Engineer: The target is 50S ribosomal protein L7/L12 from Actinomycetes, possibly just one domain of it, and the binder is a nanobody.

Target sequence: MADEYFLLVCDDVPHDVVLTDPGTRTLDVVHVIRRLTGLSLWHSKVLAVQVPAVILAGVPQEDAESAVTALRDAGAQAEARQQPEPDLLKP

Starting nanobody: EVQLVESGGGLVQPGGSLRLSCTTSTSVSSMISIGWYRQAPGKQRELVASILRSGSLYYADSMKGRFTISRDNARNTVFLEMNNLTTEDTAVYYCNALVYIPRRGPQDYWGQGTQVTVSS

This is the structural model for those sequences.
Amino acid sequence: MADEYFLLVCDDVPHDVVLTDPGTRTLDVVHVIRRLTGLSLWHSKVLAVQVPAVILAGVPQEDAESAVTALRDAGAQAEARQQPEPDLLKP
Amino acid sequence: EVQLVESGGGLVQPGGSLRLSCTTSTSVSSMISIGWYRQAPGKQRELVASILRSGSLYYADSMKGRFTISRDNARNTVFLEMNNLTTEDTAVYYCNALVYIPRRGPQDYWGQGTQVTVSS
Repeated sequence: MADEYFLLVCDDVPHDVVLTDPGTRTLDVVHVIRRLTGLSLWHSKVLAVQVPAVILAGVPQEDAESAVTALRDAGAQAEARQQPEPDLLKP
Repeated sequence: EVQLVESGGGLVQPGGSLRLSCTTSTSVSSMISIGWYRQAPGKQRELVASILRSGSLYYADSMKGRFTISRDNARNTVFLEMNNLTTEDTAVYYCNALVYIPRRGPQDYWGQGTQVTVSS
């Protein structure tokens, strides 16, 4: 009971995906950003040239890890970072 | 919610000039980018000019030399100065911004557009 609840809460910790270096295959990285974000090609390029850039924010860990993998496969350096825990006592 | 409001459009003769303004509800200096797109009848929306947070300026090749983008951070306003206009510049011009929202990431915002008509 308690262990199952604890695992569910830990699995739901939101993550950010941060691009730290677009690497040498910038166009491939831009297309990955567009797929992940739904932004225009121009805005995806804007993110890729202004590193470090948050590509996704507040996503589940599994989605963050998948996004980081896609970015790295395109030649970029990227990280999944946990968001700070929200203050559950605030409205 | 970021709001963008364009103004300054209108009817102008070929060879004329117009200055478009985009006033924002939040600080322009903190936006990842802000700029202008246009859409002529029957055509795809296309980038005209943009300013990045770094201050870097970008212009579409066909507008370079005739159009100037600038910003006034104190007034939360971005301008597009358009000179030597031709009928091919007739379009709806849209202000567009990319803004980081802490819980949602980079988010795309559009104004309602302002009509520019170049006609003799």

Where is the site?

Analyst: It centres on a target helix bearing W42, H43, V46 and L47, with loop residues L39 and Q50 and strand residues V54 and I55 alongside. Numbering is sequential along each chain, not by an antibody scheme. All structures and binding changes here are computed predictions, not measurements.

Engineer: In the binder, S33 of CDR1 and N96 of CDR3 both hydrogen-bond to target H43, and S33 also rests against V46. What do S33->L and N96->S do together?

Analyst: The modelled interface deteriorates sharply, and no reliable pose emerges. Leucine may crowd the helix while serine falls short of H43, but the effects can't be separated.

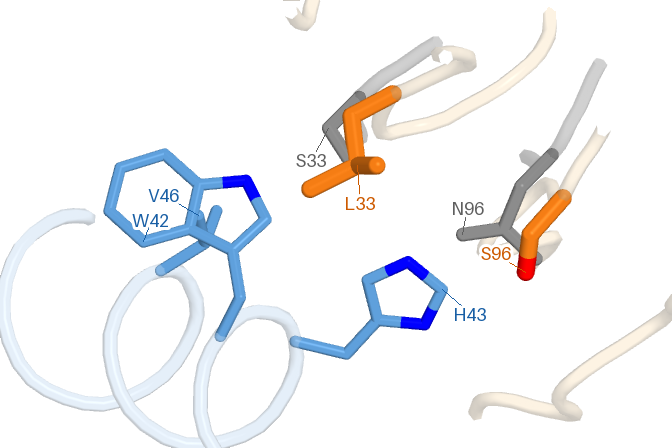
S33->L and N96->S near target W42, H43 and V46, with old side chains gray, new ones orange and target residues blue. The close-ups each come from a single predicted structure, whose polar contacts are dashed; the description keeps to bonds found in a majority of the models.

Engineer: R53 in CDR2 only grazes target Q50. What about R53->K?

Analyst: Predicted binding is essentially unchanged, so the starting design stays the parent. K53 makes a backbone hydrogen bond to Q50, which needs no particular side chain.

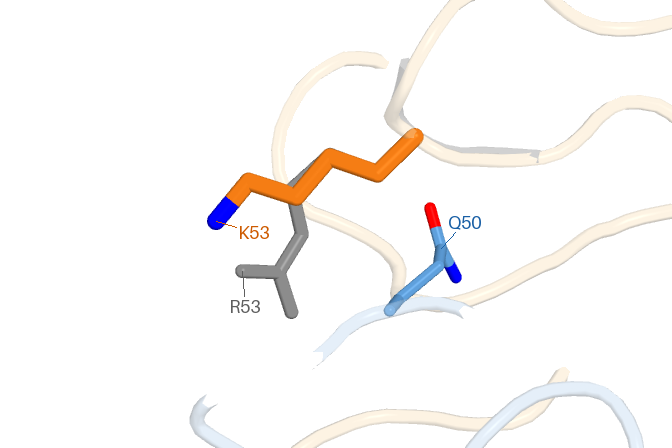
R53->K beside target Q50.

Engineer: And Y100->N, where the CDR3 tyrosine lies against target V54?

Analyst: This variant is a better predicted binder and becomes the parent. N100 hardly reaches V54, but binder P106 now meets it. Binder S33 and D108 lose their hydrogen bonds to target H43, with D108 packing there instead. The smaller residue may let the loop settle differently.

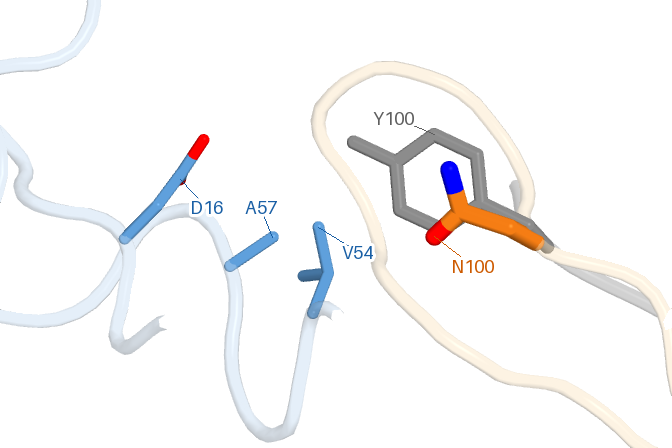
Y100->N with target D16, V54 and A57.

Engineer: Y58 in CDR2 leans on target W42. How does Y58->W fare?

Analyst: It is predicted to destabilize the complex. Tryptophan still contacts W42, so the contacts alone don't explain the loss.

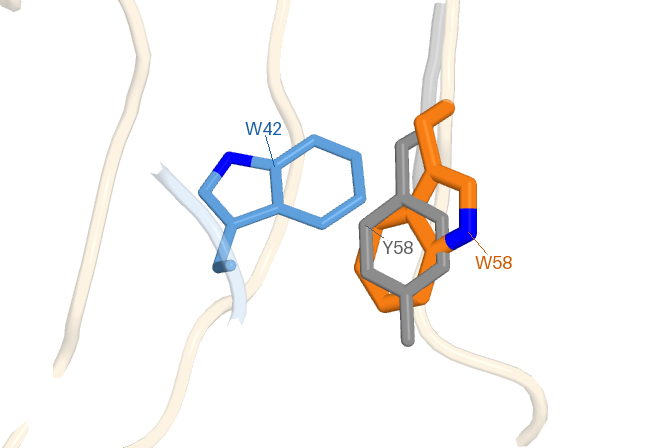
Y58->W beside target W42.

Engineer: What about R104->L, at a CDR3 position that just brushes target A57?

Analyst: The modelled interface holds about level, and the edit isn't kept. Leucine touches A57 just as lightly, and the arginine's charge seems dispensable.

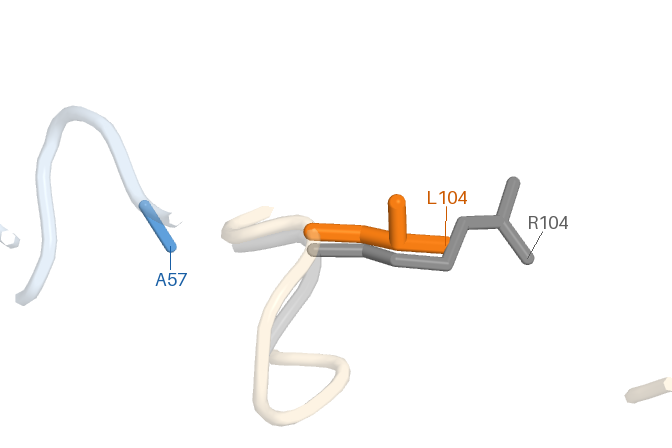
R104->L near target A57.

Engineer: Back at the binder tyrosine against target W42, what does Y58->G do?

Analyst: It gives a poorer predicted binder. Glycine keeps no consistent contact with the target, probably leaving part of W42's broad ring uncovered.

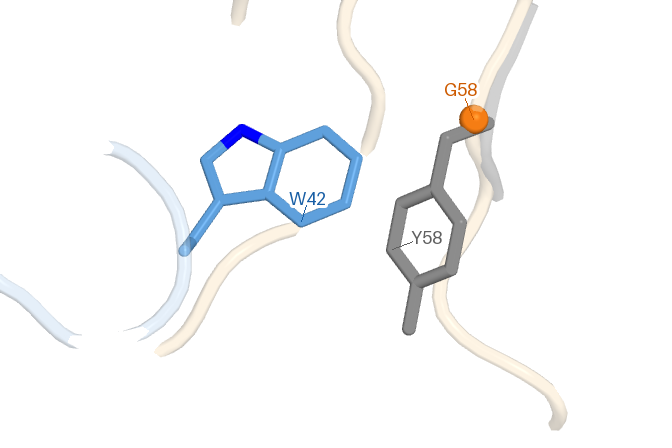
Y58->G beside target W42.

Engineer: L98 in CDR3 sits among target L39, H43 and L47. What happens with L98->F?

Analyst: The modelled interface deteriorates greatly. Phenylalanine keeps those neighbours and adds target V46, but its rigid ring may be too bulky for the space. Touching more residues needn't mean fitting better.

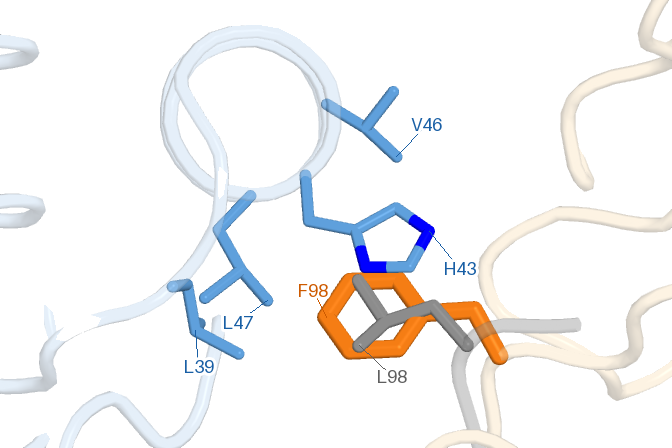
L98->F among target L39, H43, V46 and L47.

Engineer: P106 in CDR3 contacts target L39, L47, V54 and I55. And P106->V?

Analyst: That is predicted to destabilize the complex severely. Valine retains only L47, and binder R103 loses a hydrogen bond to target Q83. Proline's ring restricts the backbone, so it may both shape the loop and fill this hydrophobic patch.

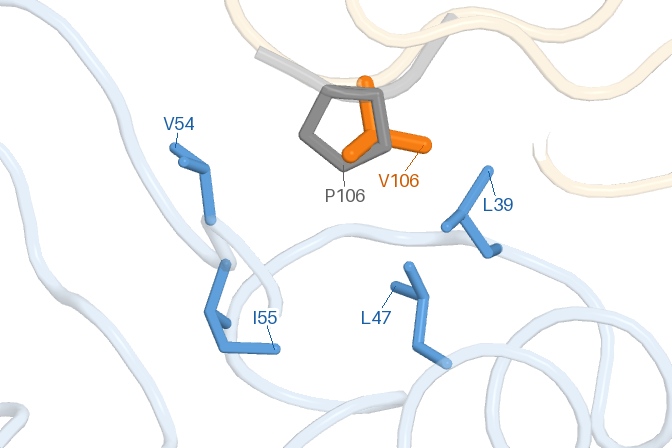
P106->V with target L39, L47, V54 and I55.

Engineer: Take S33->D with S54->T. Binder S33 rests on target V46, and S54 in CDR2 makes a backbone hydrogen bond to target Q50.

Analyst: The variant is a far poorer predicted binder, with no dependable placement on the target. Burying a charge beside V46 could be costly, though the threonine may also contribute.

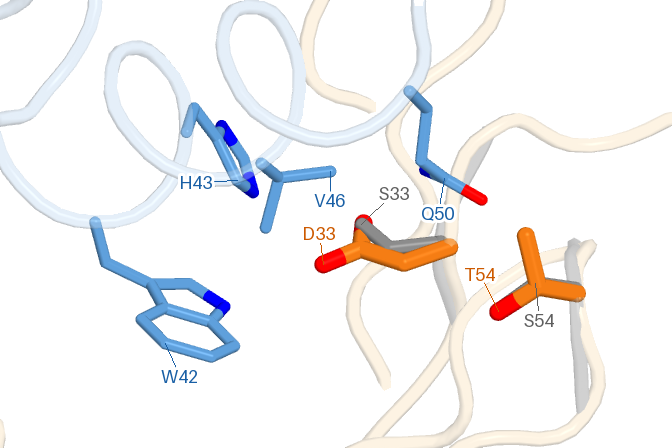
S33->D and S54->T laid onto the parent's pose, with target W42, H43, V46 and Q50.

Engineer: What does P106->I do, replacing the proline that spans target L39, L47, V54 and I55?

Analyst: The modelled interface deteriorates steeply. Isoleucine reaches L39 and L47 but loses both strand residues. As with valine, hydrophobicity apparently can't substitute for proline's shape.

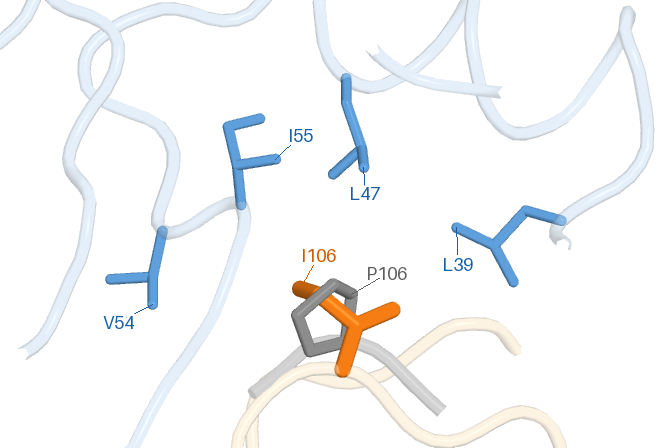
P106->I with target L39, L47, V54 and I55.

Engineer: Suppose S33->D comes with G105->A. The serine contacts target V46, while the CDR3 glycine skims target V54 and A57.

Analyst: The pair is predicted to destabilize the complex greatly, and the pose is uncertain. Aspartate is again a suspect, but it isn't isolated, and alanine could hinder a turn that glycine allows.

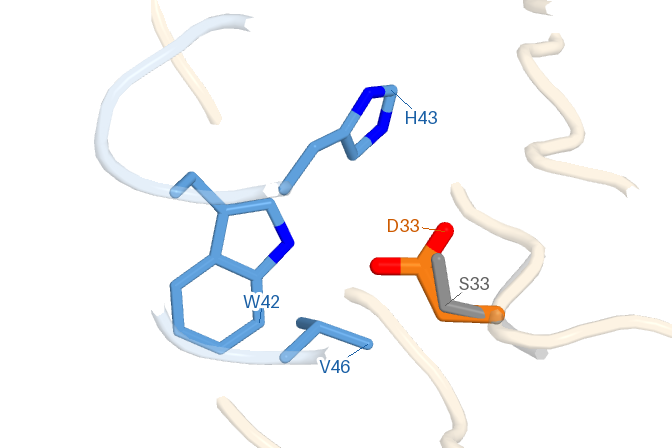
S33->D laid onto the parent's pose, with target W42, H43 and V46.

Engineer: How about I32->P with R104->V? I32 in CDR1 lies against target L47 and makes a backbone hydrogen bond to Q50, while R104 grazes target A57.

Analyst: The modelled interface improves, and both edits pass into the parent. P32 keeps the Q50 bond but gives up L47, and V104 still only grazes A57. Binder L98 gains target V46, and D108 trades packing on H43 for a hydrogen bond. Both new residues limit backbone freedom and may position the loops better, though this variant can't divide the credit.

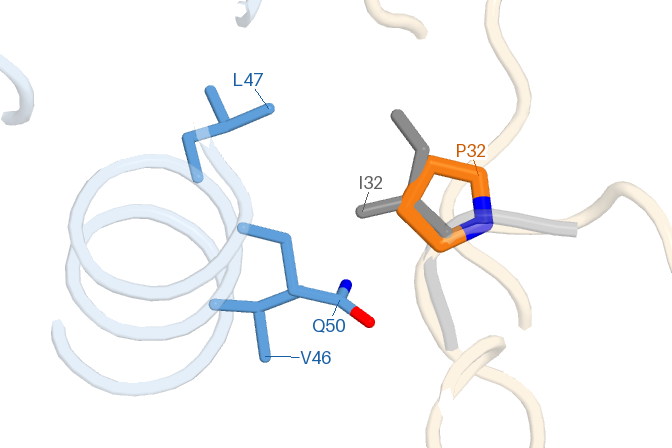
I32->P with target V46, L47 and Q50.

Engineer: Binder N96 hydrogen-bonds to target H43. What comes of N96->Q?

Analyst: It makes a poorer predicted binder. Glutamine keeps the bond and also presses against H43, so its extra length may be awkward to accommodate.

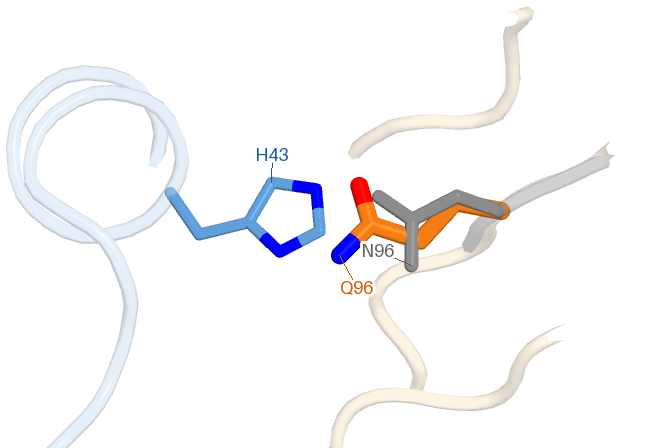
N96->Q beside target H43.

Engineer: And S33->R alone, at the serine against target V46?

Analyst: The modelled interface deteriorates drastically, leaving no trustworthy pose. Arginine probably lacks room against the helix, consistent with the variants carrying leucine or aspartate here.

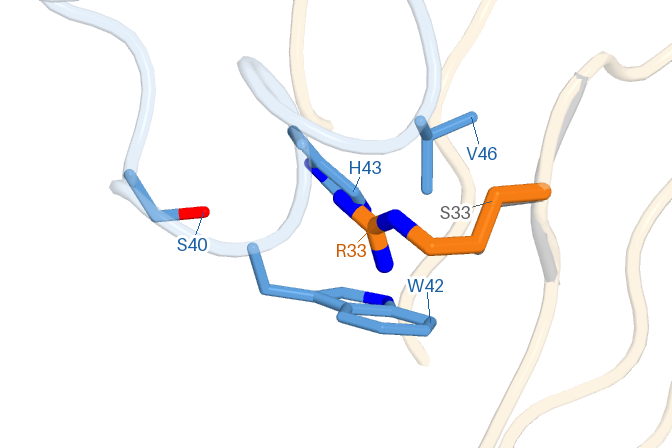
S33->R laid onto the parent's pose, with target S40, W42, H43 and V46.

Engineer: What about P32->I with S33->A? The proline has the backbone bond to target Q50, and the serine contacts V46.

Analyst: Predicted binding stays about the same, so the parent stands. I32 keeps the bond and regains target L47, A33 still meets V46, and binder L98 loses V46. This suggests that smallness matters more than the hydroxyl at 33, and that proline isn't essential at 32.

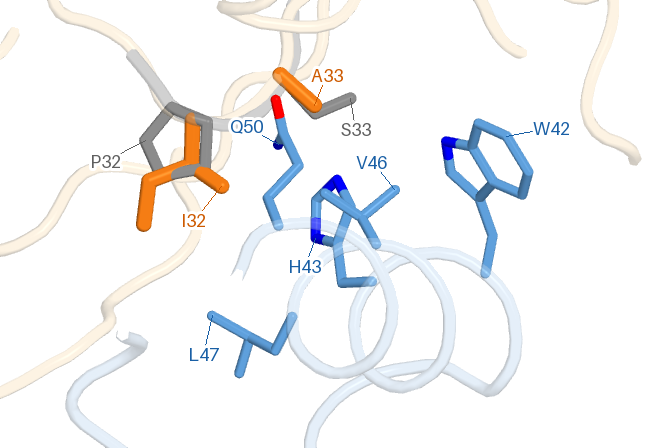
P32->I and S33->A with target W42, H43, V46, L47 and Q50.

Engineer: Binder V104 has only a glancing contact with target A57. How does V104->L turn out?

Analyst: It is a much poorer predicted binder. Leucine has the same faint contact, but neighbouring R103 loses a backbone hydrogen bond to target Q83. Since leucine and arginine were comparable in an earlier parent, valine's branching near the backbone may support a loop shape that neither favors.

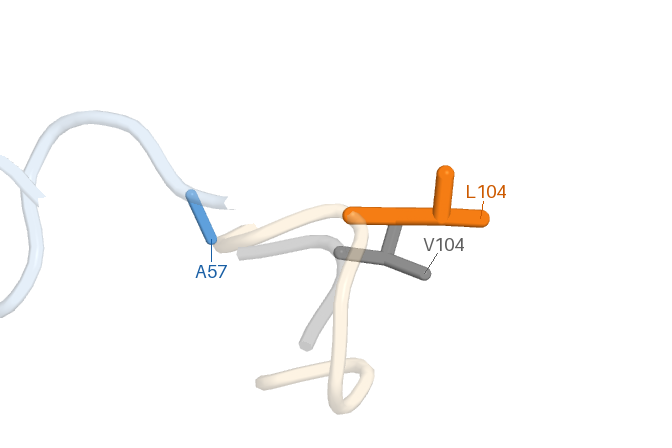
V104->L near target A57.

Engineer: D108 in CDR3 hydrogen-bonds to target H43. What does D108->V do?

Analyst: It is predicted to stabilize the complex, and this variant becomes the parent. Valine packs against H43 in place of the bond. A nonpolar contact may be worth more here, because partly burying aspartate means stripping water from a charge.

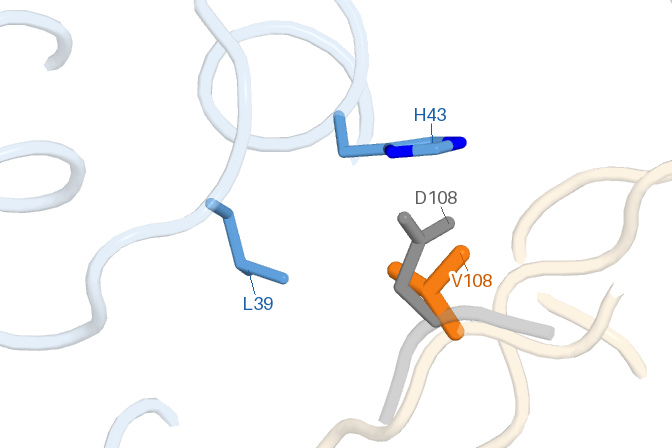
D108->V with target L39 and H43.

Engineer: Consider Y58->L with G105->I. The tyrosine rests on target W42, and the glycine brushes target V54 and A57.

Analyst: The modelled interface deteriorates heavily, and the binder can't be placed with confidence. Losing the aromatic ring, crowding the target strand, or both could be responsible.

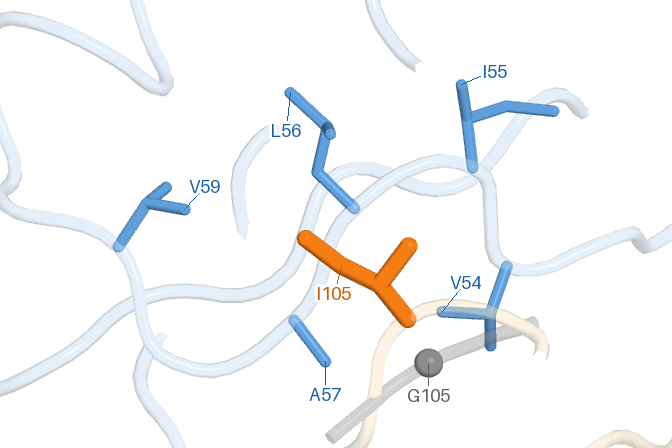
G105->I laid onto the parent's pose, with target V54, I55, L56, A57 and V59.

Engineer: And S50->P with L52->F in CDR2? Both old residues contact target W42, and L52 also meets target V46 and Q50.

Analyst: Together they are predicted to destabilize the complex strongly. Both positions keep their partners, but the surroundings shift. Binder P32 gains target L47, N100 packs against target V54, and R53 bonds to the backbone of target P52. Meanwhile P32 loses its Q50 bond and Y58 leaves W42. Either edit might distort CDR2 enough to reseat the binder.

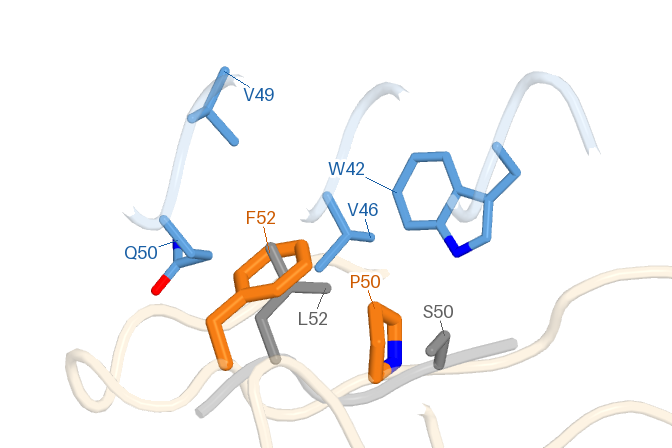
S50->P and L52->F with target W42, V46, V49 and Q50.

Engineer: Which design comes out best overall?

Analyst: The one carrying I32->P, Y100->N, R104->V and D108->V. It is a far better predicted binder than the start, and its interface is modelled with confidence.

Final sequence: EVQLVESGGGLVQPGGSLRLSCTTSTSVSSMPSIGWYRQAPGKQRELVASILRSGSLYYADSMKGRFTISRDNARNTVFLEMNNLTTEDTAVYYCNALVNIPRVGPQVYWGQGTQVTVSS

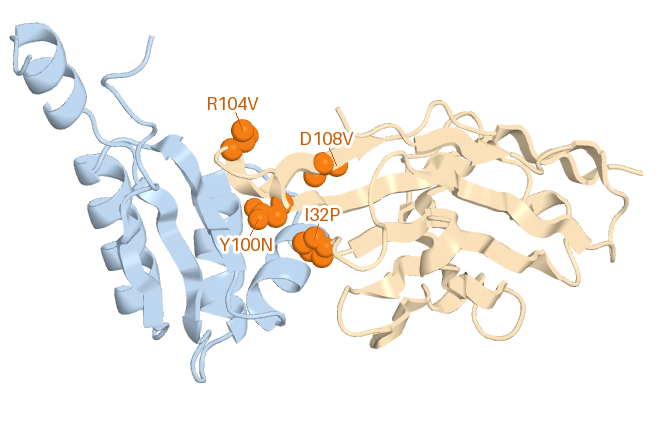
The final complex, with the target pale blue, the binder pale orange and side chains that differ from the start as orange spheres.

Engineer: So what does this target want from a binder?

Analyst: The predictions favor closely fitted, mostly nonpolar cover for its helix. Target W42 is met by the binder's framework L47 and by S50, L52 and Y58, where tyrosine does better than tryptophan or glycine. Target H43 suits a short hydrogen-bonding asparagine at binder 96 and a nonpolar valine at 108. Leucine at 98 and proline at 106 cover the patch around target L39 and L47, while a small residue at 33 fits against V46.

Around that core, binder residues 32, 53 and 54 make backbone hydrogen bonds to target Q50, and R103 bonds to target Q83 and P84. Light contacts matter too, with asparagine favored over tyrosine at binder 100 and valine over leucine at 104. The predictions argue against bulk or charge at 33, larger residues at 96 and 98, and replacing P106. Changes at binder S50, L52 and G105 also warrant caution, though that evidence comes only from paired edits.